# Side-chain swaps in a minibinder for a Belnapia DUF6894 protein

The target is a DUF6894 domain-containing protein from Belnapia.

Target sequence: MPRFFLHVRTDEDLISDPEGSELPDLISAQNEALVGLRQLVADSIRGSRIPVVQQIEIADEVGQILATVRFQDALQSLEADYRR

Starting minibinder sequence: MEIEELLEELEEAAREFIEAPEEEEEEAKRRFLSVIRALRRELRRRRIRGFQVALTILRHRVLKAPKPDPSVYEGVLEFVRDVRRAIQ

Predicted starting complex, target first:
């Protein structure tokens, strides 16, 4: 099962994912990132004051960035759920 | 180790970190980080998704905290509550 590293981009730096996660495919990794960002919005676990989380950058084991999930994507996802 | 035991250890490690005297701060950080690692592995082993980003951020806050920071402990309590809800 491939390993994906979900790095957290903030307004100040990139918070590296130290171990990564074994997930079946890139779509699964993108969903993990989206759910994680939605949790930050709901739970106030996003850093104390600064840095502000902007996106998750999903990398493979050699550091190649395969996808990006933005904070705005999580907000739009939550907004869509409220409309239902 | 059961995930509930790890959650309890995380709460304890967070409390010990914010209460640690200066000469014990590095040891308290190491224990806190080790519990975070163990919890990340157990959540992955049980295929409980959605918490990896939060754990990455929590680890970062522990590494950068210069002194005890009550907001770290408050964040742990919220995280533990969310995980408990997800596993029932």
């Amino acid at each position: 099962m491939p390993r994906f590293f979900l790095h957290v981009r903030t307004d100040e730096d990139l918070i590296s994912d130290p171990e990564g996660s074994e997930l079946p495919d890139l779509i699964s990794a993108q969903n993990e990132a989206l759910v994680g960002l939605r949790q930050l919005v709901a739970d106030s676990i996003r850093g104390s004051r600064i840095p502000v989380v902007q996106q998750i950058e999903i990398a493979d084991e050699v550091g190649q960035i395969l996808a990006t999930v933005r904070f705005q994507d999580a907000l739009q996802s939550l907004e869509a759920d409220y409309r239902r | 180790m059961e995930i509930e035991e790890l959650l309890e250890e995380l709460e304890e490690a967070a409390r010990e970190f914010i209460e640690a005297p200066e000469e014990e701060e590095e040891e308290a950080k190491r224990r806190f980080l080790s519990v975070i690692r163990a919890l990340r592995r157990e959540l992955r082993r049980r295929r409980i998704r959605g918490f990896q980003v939060a754990l990455t951020i929590l680890r970062h806050r522990v590494l950068k905290a210069p002194k005890p920071d009550p907001s770290v402990y408050e964040g742990v309590l919220e995280f533990v509550r969310d995980v408990r809800r997800a596993i029932q």

All structures and binding outcomes described here are computer predictions, and none has been measured.

1. D82→E, in the binder's fourth helix, performs about the same in silico as the starting design, which remains the reference, the best design so far. D82 sits near another negative charge, the target's D43. The longer glutamate only grazes target Q39 and D43, and it keeps the charge, which may be why little changes.

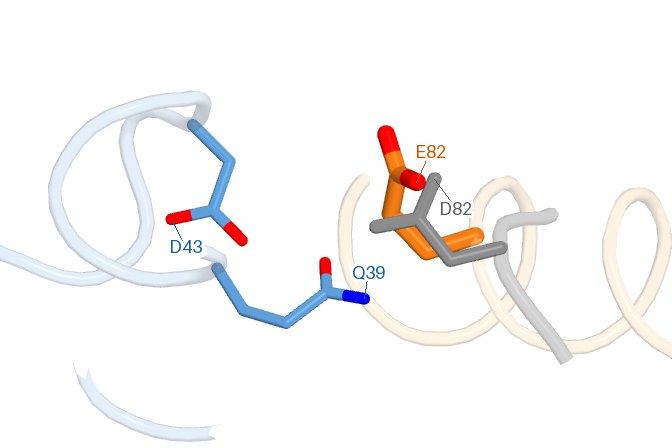
D82→E beside target Q39 and D43, with the old side chain gray, the new one orange and target residues blue. Only one of the repeated predictions is pictured each time, with dashes for its possible hydrogen bonds; only those that persist from model to model count as bonds in the text.

2. With T56→I in helix 3, the binder outperforms the reference in silico by a wide margin. Threonine merely brushes the target's V8 and the loop from I15 to P18, whereas isoleucine packs against target L6 and D17. Both side chains are β-branched, but isoleucine is larger and has no hydroxyl, so it probably fills a partly nonpolar space that threonine leaves loose. This design becomes the reference.

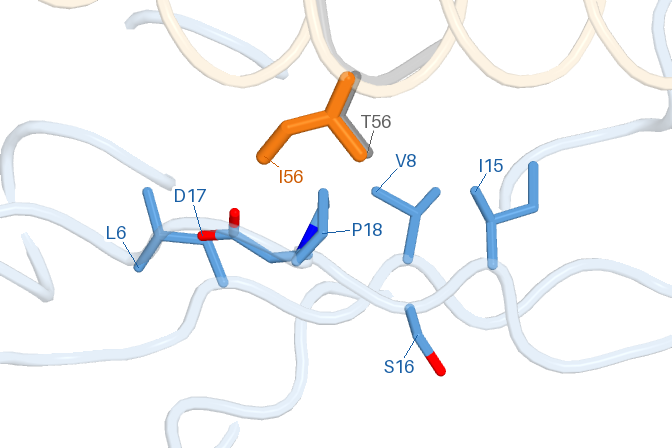
T56→I with target L6, V8 and I15 through P18.

3. G50→L, in the loop before helix 3, underperforms badly in silico and is dropped. Glycine makes a backbone hydrogen bond to the target's E32. Leucine rests on target V35 and Q39 instead, and binder Q52 also loses its backbone bond to E32. Binder R44 switches its salt bridge from target E19 to E32 and hydrogen-bonds to target S21 rather than packing on it, while binder R49 gains contact with V35. Leucine seems to shift the loop, at a cost the new contacts cannot repay.

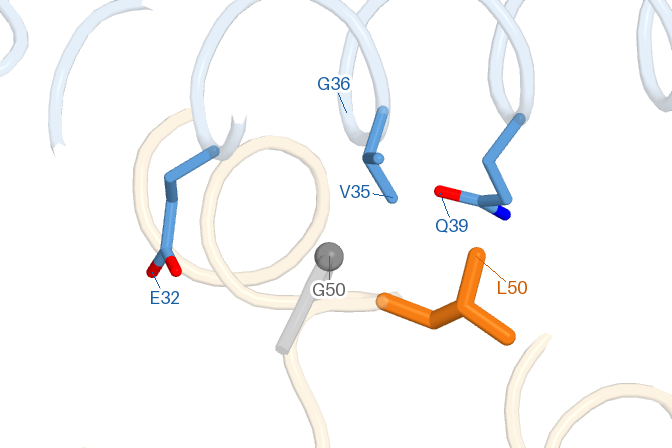
G50→L with target E32, V35, G36 and Q39.

4. In helix 4, E74→Q leaves performance in silico essentially unchanged. Neither the acid nor its neutral amide holds a steady contact with the target, so the charge appears to matter little. The reference keeps E74.

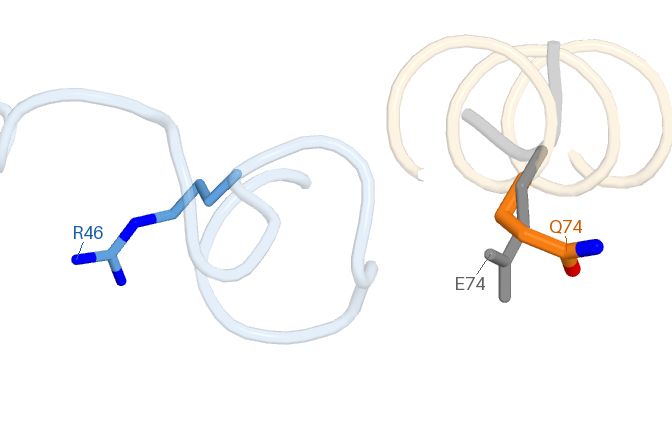
E74→Q and target R46.

5. The loop swap D69→E comes out level with the reference in silico and is not kept. Aspartate makes only glancing contact with the target's R49, and glutamate finds no lasting partner. Despite the opposite charges, there is no established salt bridge to lose.

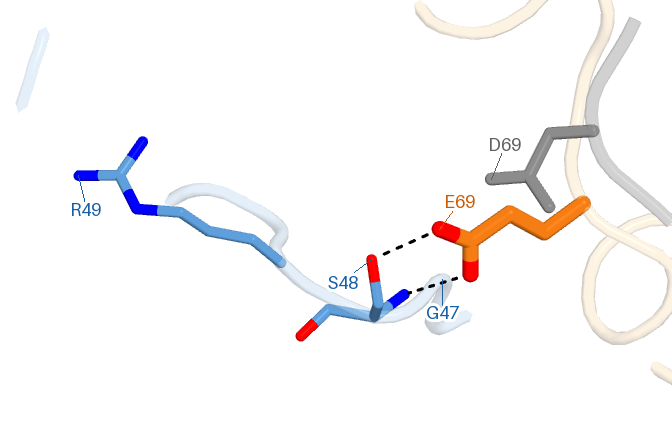
D69→E with target G47, S48 and R49.

6. Swapping F51→H, just before helix 3, makes no appreciable difference in silico. Histidine preserves the backbone hydrogen bond to target E32 but gives up phenylalanine's packing on target Q39, which now hydrogen-bonds to binder D82. The backbone may matter more here than the kind of ring. F51 stays.

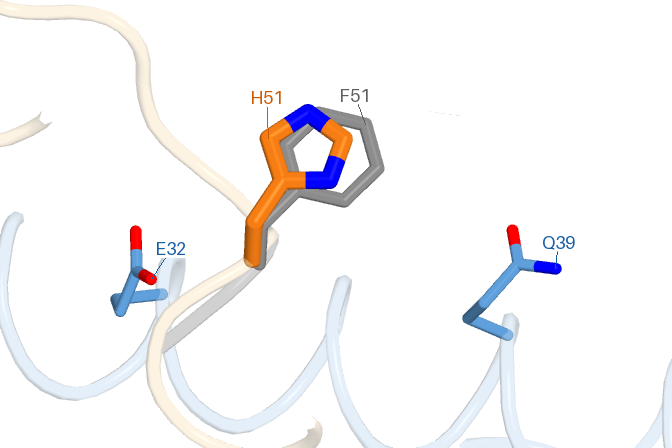
F51→H with target E32 and Q39.

7. R44→V, in helix 2, outperforms the reference in silico. Arginine forms a salt bridge with target E19, hydrogen-bonds to the backbone of G20 and lies against S21; valine simply packs on target E22. The neighbors take over the polar work: binder R41 pairs with E19, and binder R40 and Q52 hydrogen-bond to S21, with R40 no longer packing on E19. The shorter side chain plausibly gives them room to reach this target loop. The new reference carries both T56→I and R44→V.

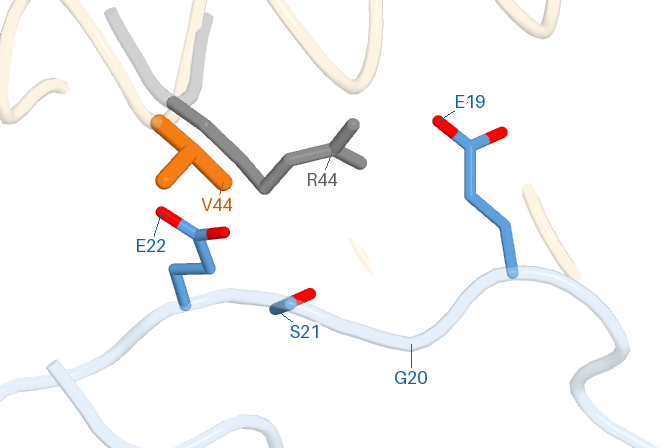
R44→V with target E19, G20, S21 and E22.

8. P21→G, in a binder loop, roughly matches the reference in silico. Glycine allows far more backbone freedom than proline, but neither residue engages the target here. The swap is set aside.

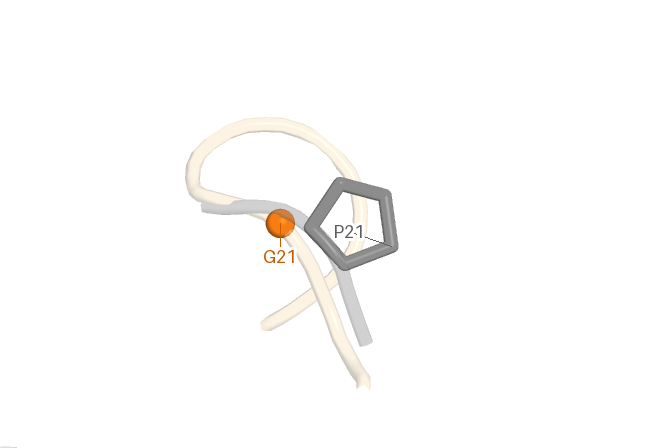
P21→G, with no target residue close enough to draw.

9. After K29→R in helix 2, performance in silico is much as before. The positive charge is conserved, and neither side chain has a steady partner on the target, so the reference retains K29.

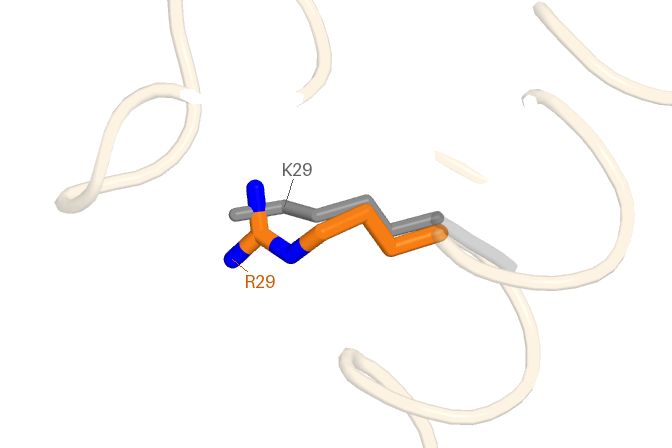
K29→R, with no target residue within drawing range.

10. R61→M is effectively neutral in silico and is not adopted. Although this position lies on helix 3, which supplies much of the interface, neither arginine nor methionine settles against the target. A nonpolar side chain presumably helps only if it has a surface to cover.

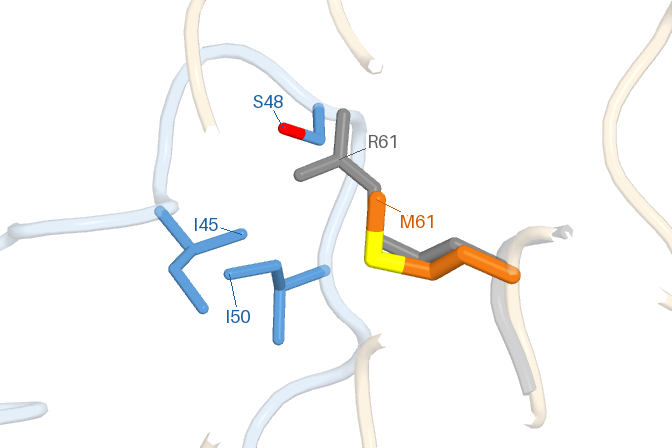
R61→M with target I45, S48 and I50.

11. With V53→Y in helix 3, the design heavily underperforms the reference in silico. The binder's valine packs on the target's G36 and I56. Tyrosine keeps those contacts and reaches target L40, but binder I57 loses its own contact with L40. A target glycine lets a neighboring helix come very close, and the large ring probably crowds a space that valine already fills. V53 is retained.

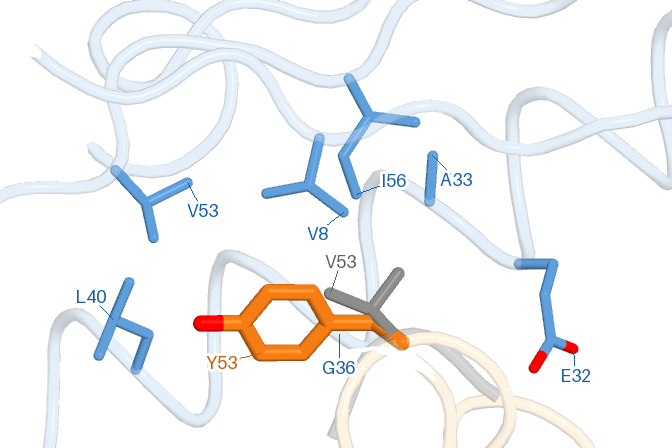
V53→Y among target V8, E32, A33, G36, L40, V53 and I56.

12. A65→I, in the loop after helix 3, neither gains nor loses appreciably in silico. Alanine has no steady target contact, and the extra bulk of isoleucine does not create one. The reference is unchanged.

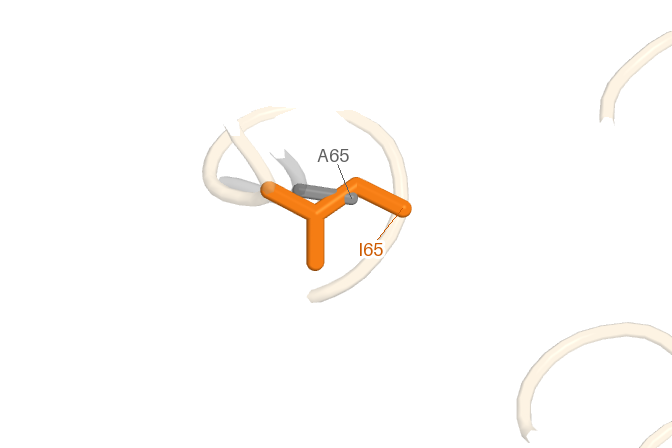
A65→I, with no target residue near enough to show.

13. For R37→G in helix 2, the result in silico is about even with the reference. Arginine lies against target E19, which glycine scarcely reaches. That packing appears dispensable, perhaps because binder R41 provides the salt bridge to E19. R37 stays in place.

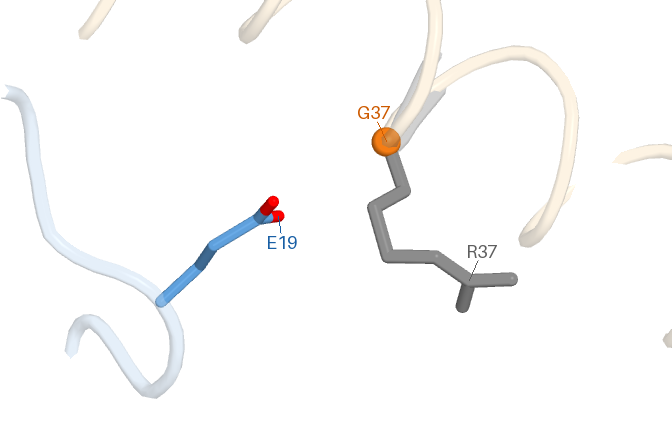
R37→G and target E19.

14. The loop swap G50→S underperforms in silico and is discarded. Serine keeps the backbone hydrogen bond to target E32, adds one to target Q39 and packs on target V35, while binder I57 loses its packing on target V8. As with leucine, local gains accompany a loss elsewhere, suggesting a change in how the binder sits.

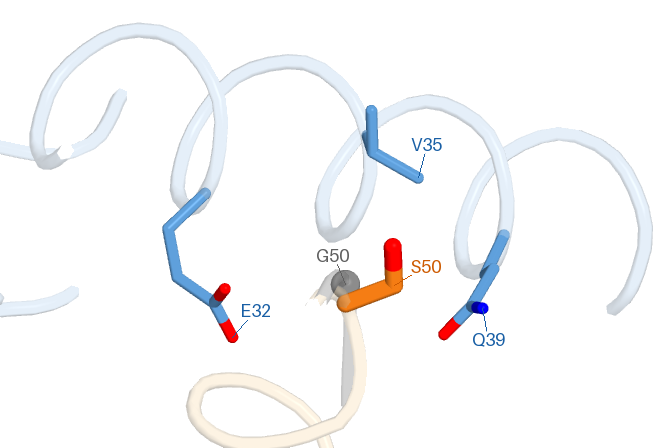
G50→S with target E32, V35 and Q39.

15. R49→G, in the same binder loop, is on a par with the reference in silico. Arginine leans on target L23, whereas glycine makes just a passing contact with target E32. The packing on L23 seems to contribute little, and the swap is not carried forward.

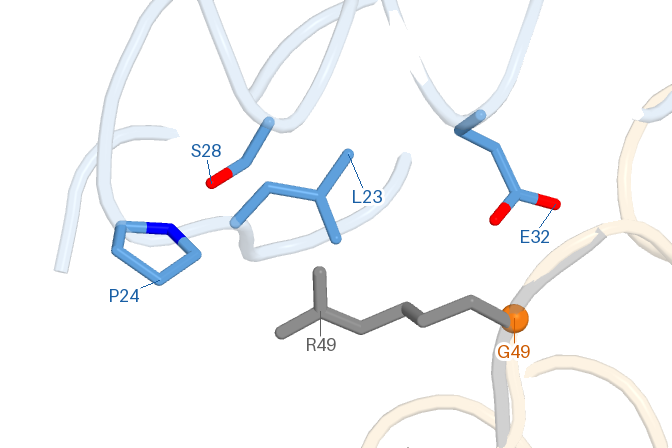
R49→G with target L23, P24, S28 and E32.

16. With G50→N, the binder holds level in silico. Asparagine retains the loop's backbone bond to target E32 and packs on target V35, and binder R40 gains a hydrogen bond to the backbone of target G20. So the position can accept a side chain, and size alone cannot explain why the smaller serine fares worse. Unlike leucine and serine, asparagine costs no contacts elsewhere, which may be the distinction. The reference keeps glycine.

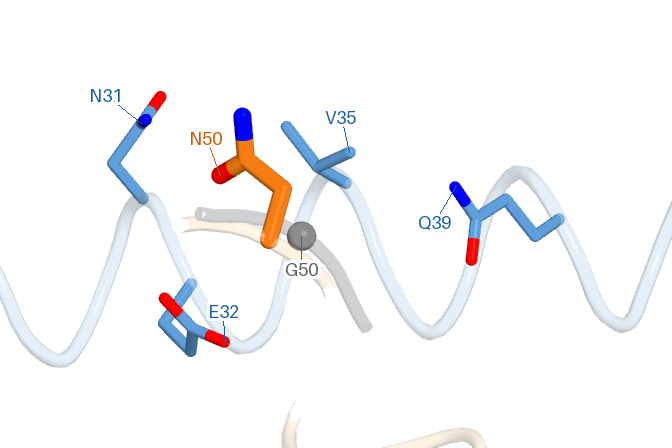
G50→N with target N31, E32, V35 and Q39.

17. A54→G, in helix 3, performs comparably to the reference in silico. Neither residue is in steady contact with the target. Glycine generally favors a helix less than alanine does, but no penalty is evident here. A54 remains.

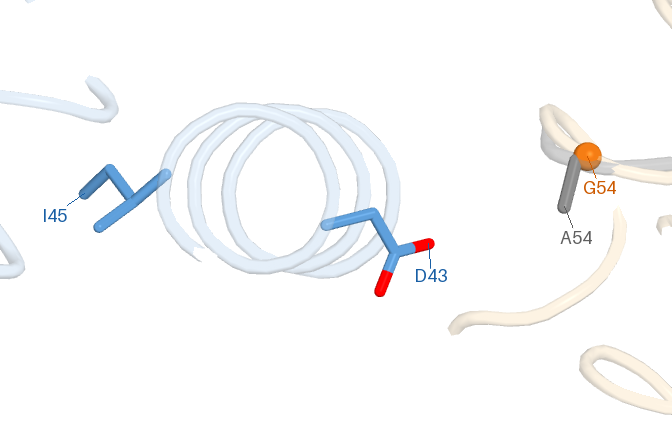
A54→G with target D43 and I45.

18. Shortening a helix 3 side chain with Q52→N makes the binder underperform in silico. Glutamine hydrogen-bonds to target S21, packs on target E32 and makes a backbone bond to it. Asparagine keeps the E32 contacts but loses S21, and binder F51 loses its backbone bond to E32. Binder E78 also moves away from the like-charged target D43, evidently without making up the difference. The amide probably needs glutamine's extra methylene to reach S21, so Q52 stays.

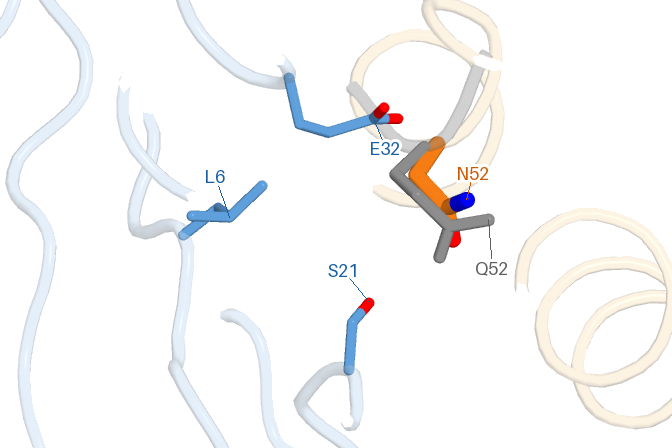
Q52→N with target L6, S21 and E32.

The best design overall is the reference from step 7, carrying T56→I and R44→V. It far outperforms the starting design in silico, and its interface is predicted with confidence.

Final minibinder sequence: MEIEELLEELEEAAREFIEAPEEEEEEAKRRFLSVIRALRRELVRRRIRGFQVALIILRHRVLKAPKPDPSVYEGVLEFVRDVRRAIQ

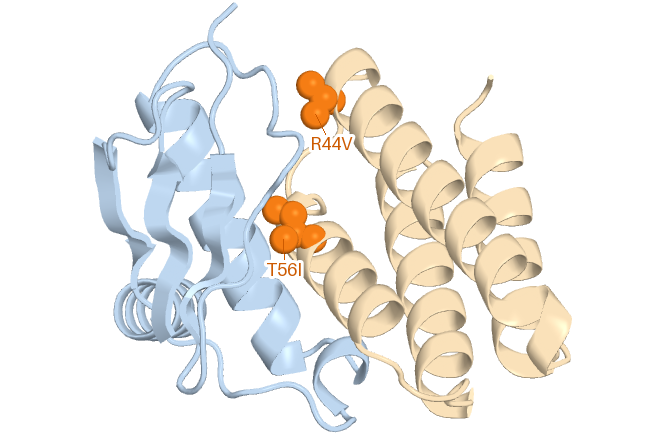
The final complex, with the target pale blue, the binder pale orange and the side chains that differ from the start as orange spheres.

Against this target, the predictions favor closely fitted aliphatic side chains on binder helix 3: isoleucine at 56 against target L6 and D17, and a compact valine at 53 against target G36 and I56. Binder I57 covers target V8 and L40, while binder R59 and H60 rest on target P18 and I15, though no step tests alternatives at those positions.

Along the target loop from D17 to E22, the preferred arrangement is a short nonpolar valine at binder position 44, with binder R40 and R41 forming salt bridges to D17 and E19. Position 52 does better with glutamine, which reaches target S21. The backbone at binder positions 50 to 52 hydrogen-bonds to target E32, with glycine or asparagine tolerated at 50 and phenylalanine or histidine at 51.

The predictions argue against tyrosine at 53, leucine or serine at 50 and asparagine at 52, each of which disturbs contacts beyond its own position. They also offer little reward for swaps where the binder only skims the target or misses it altogether.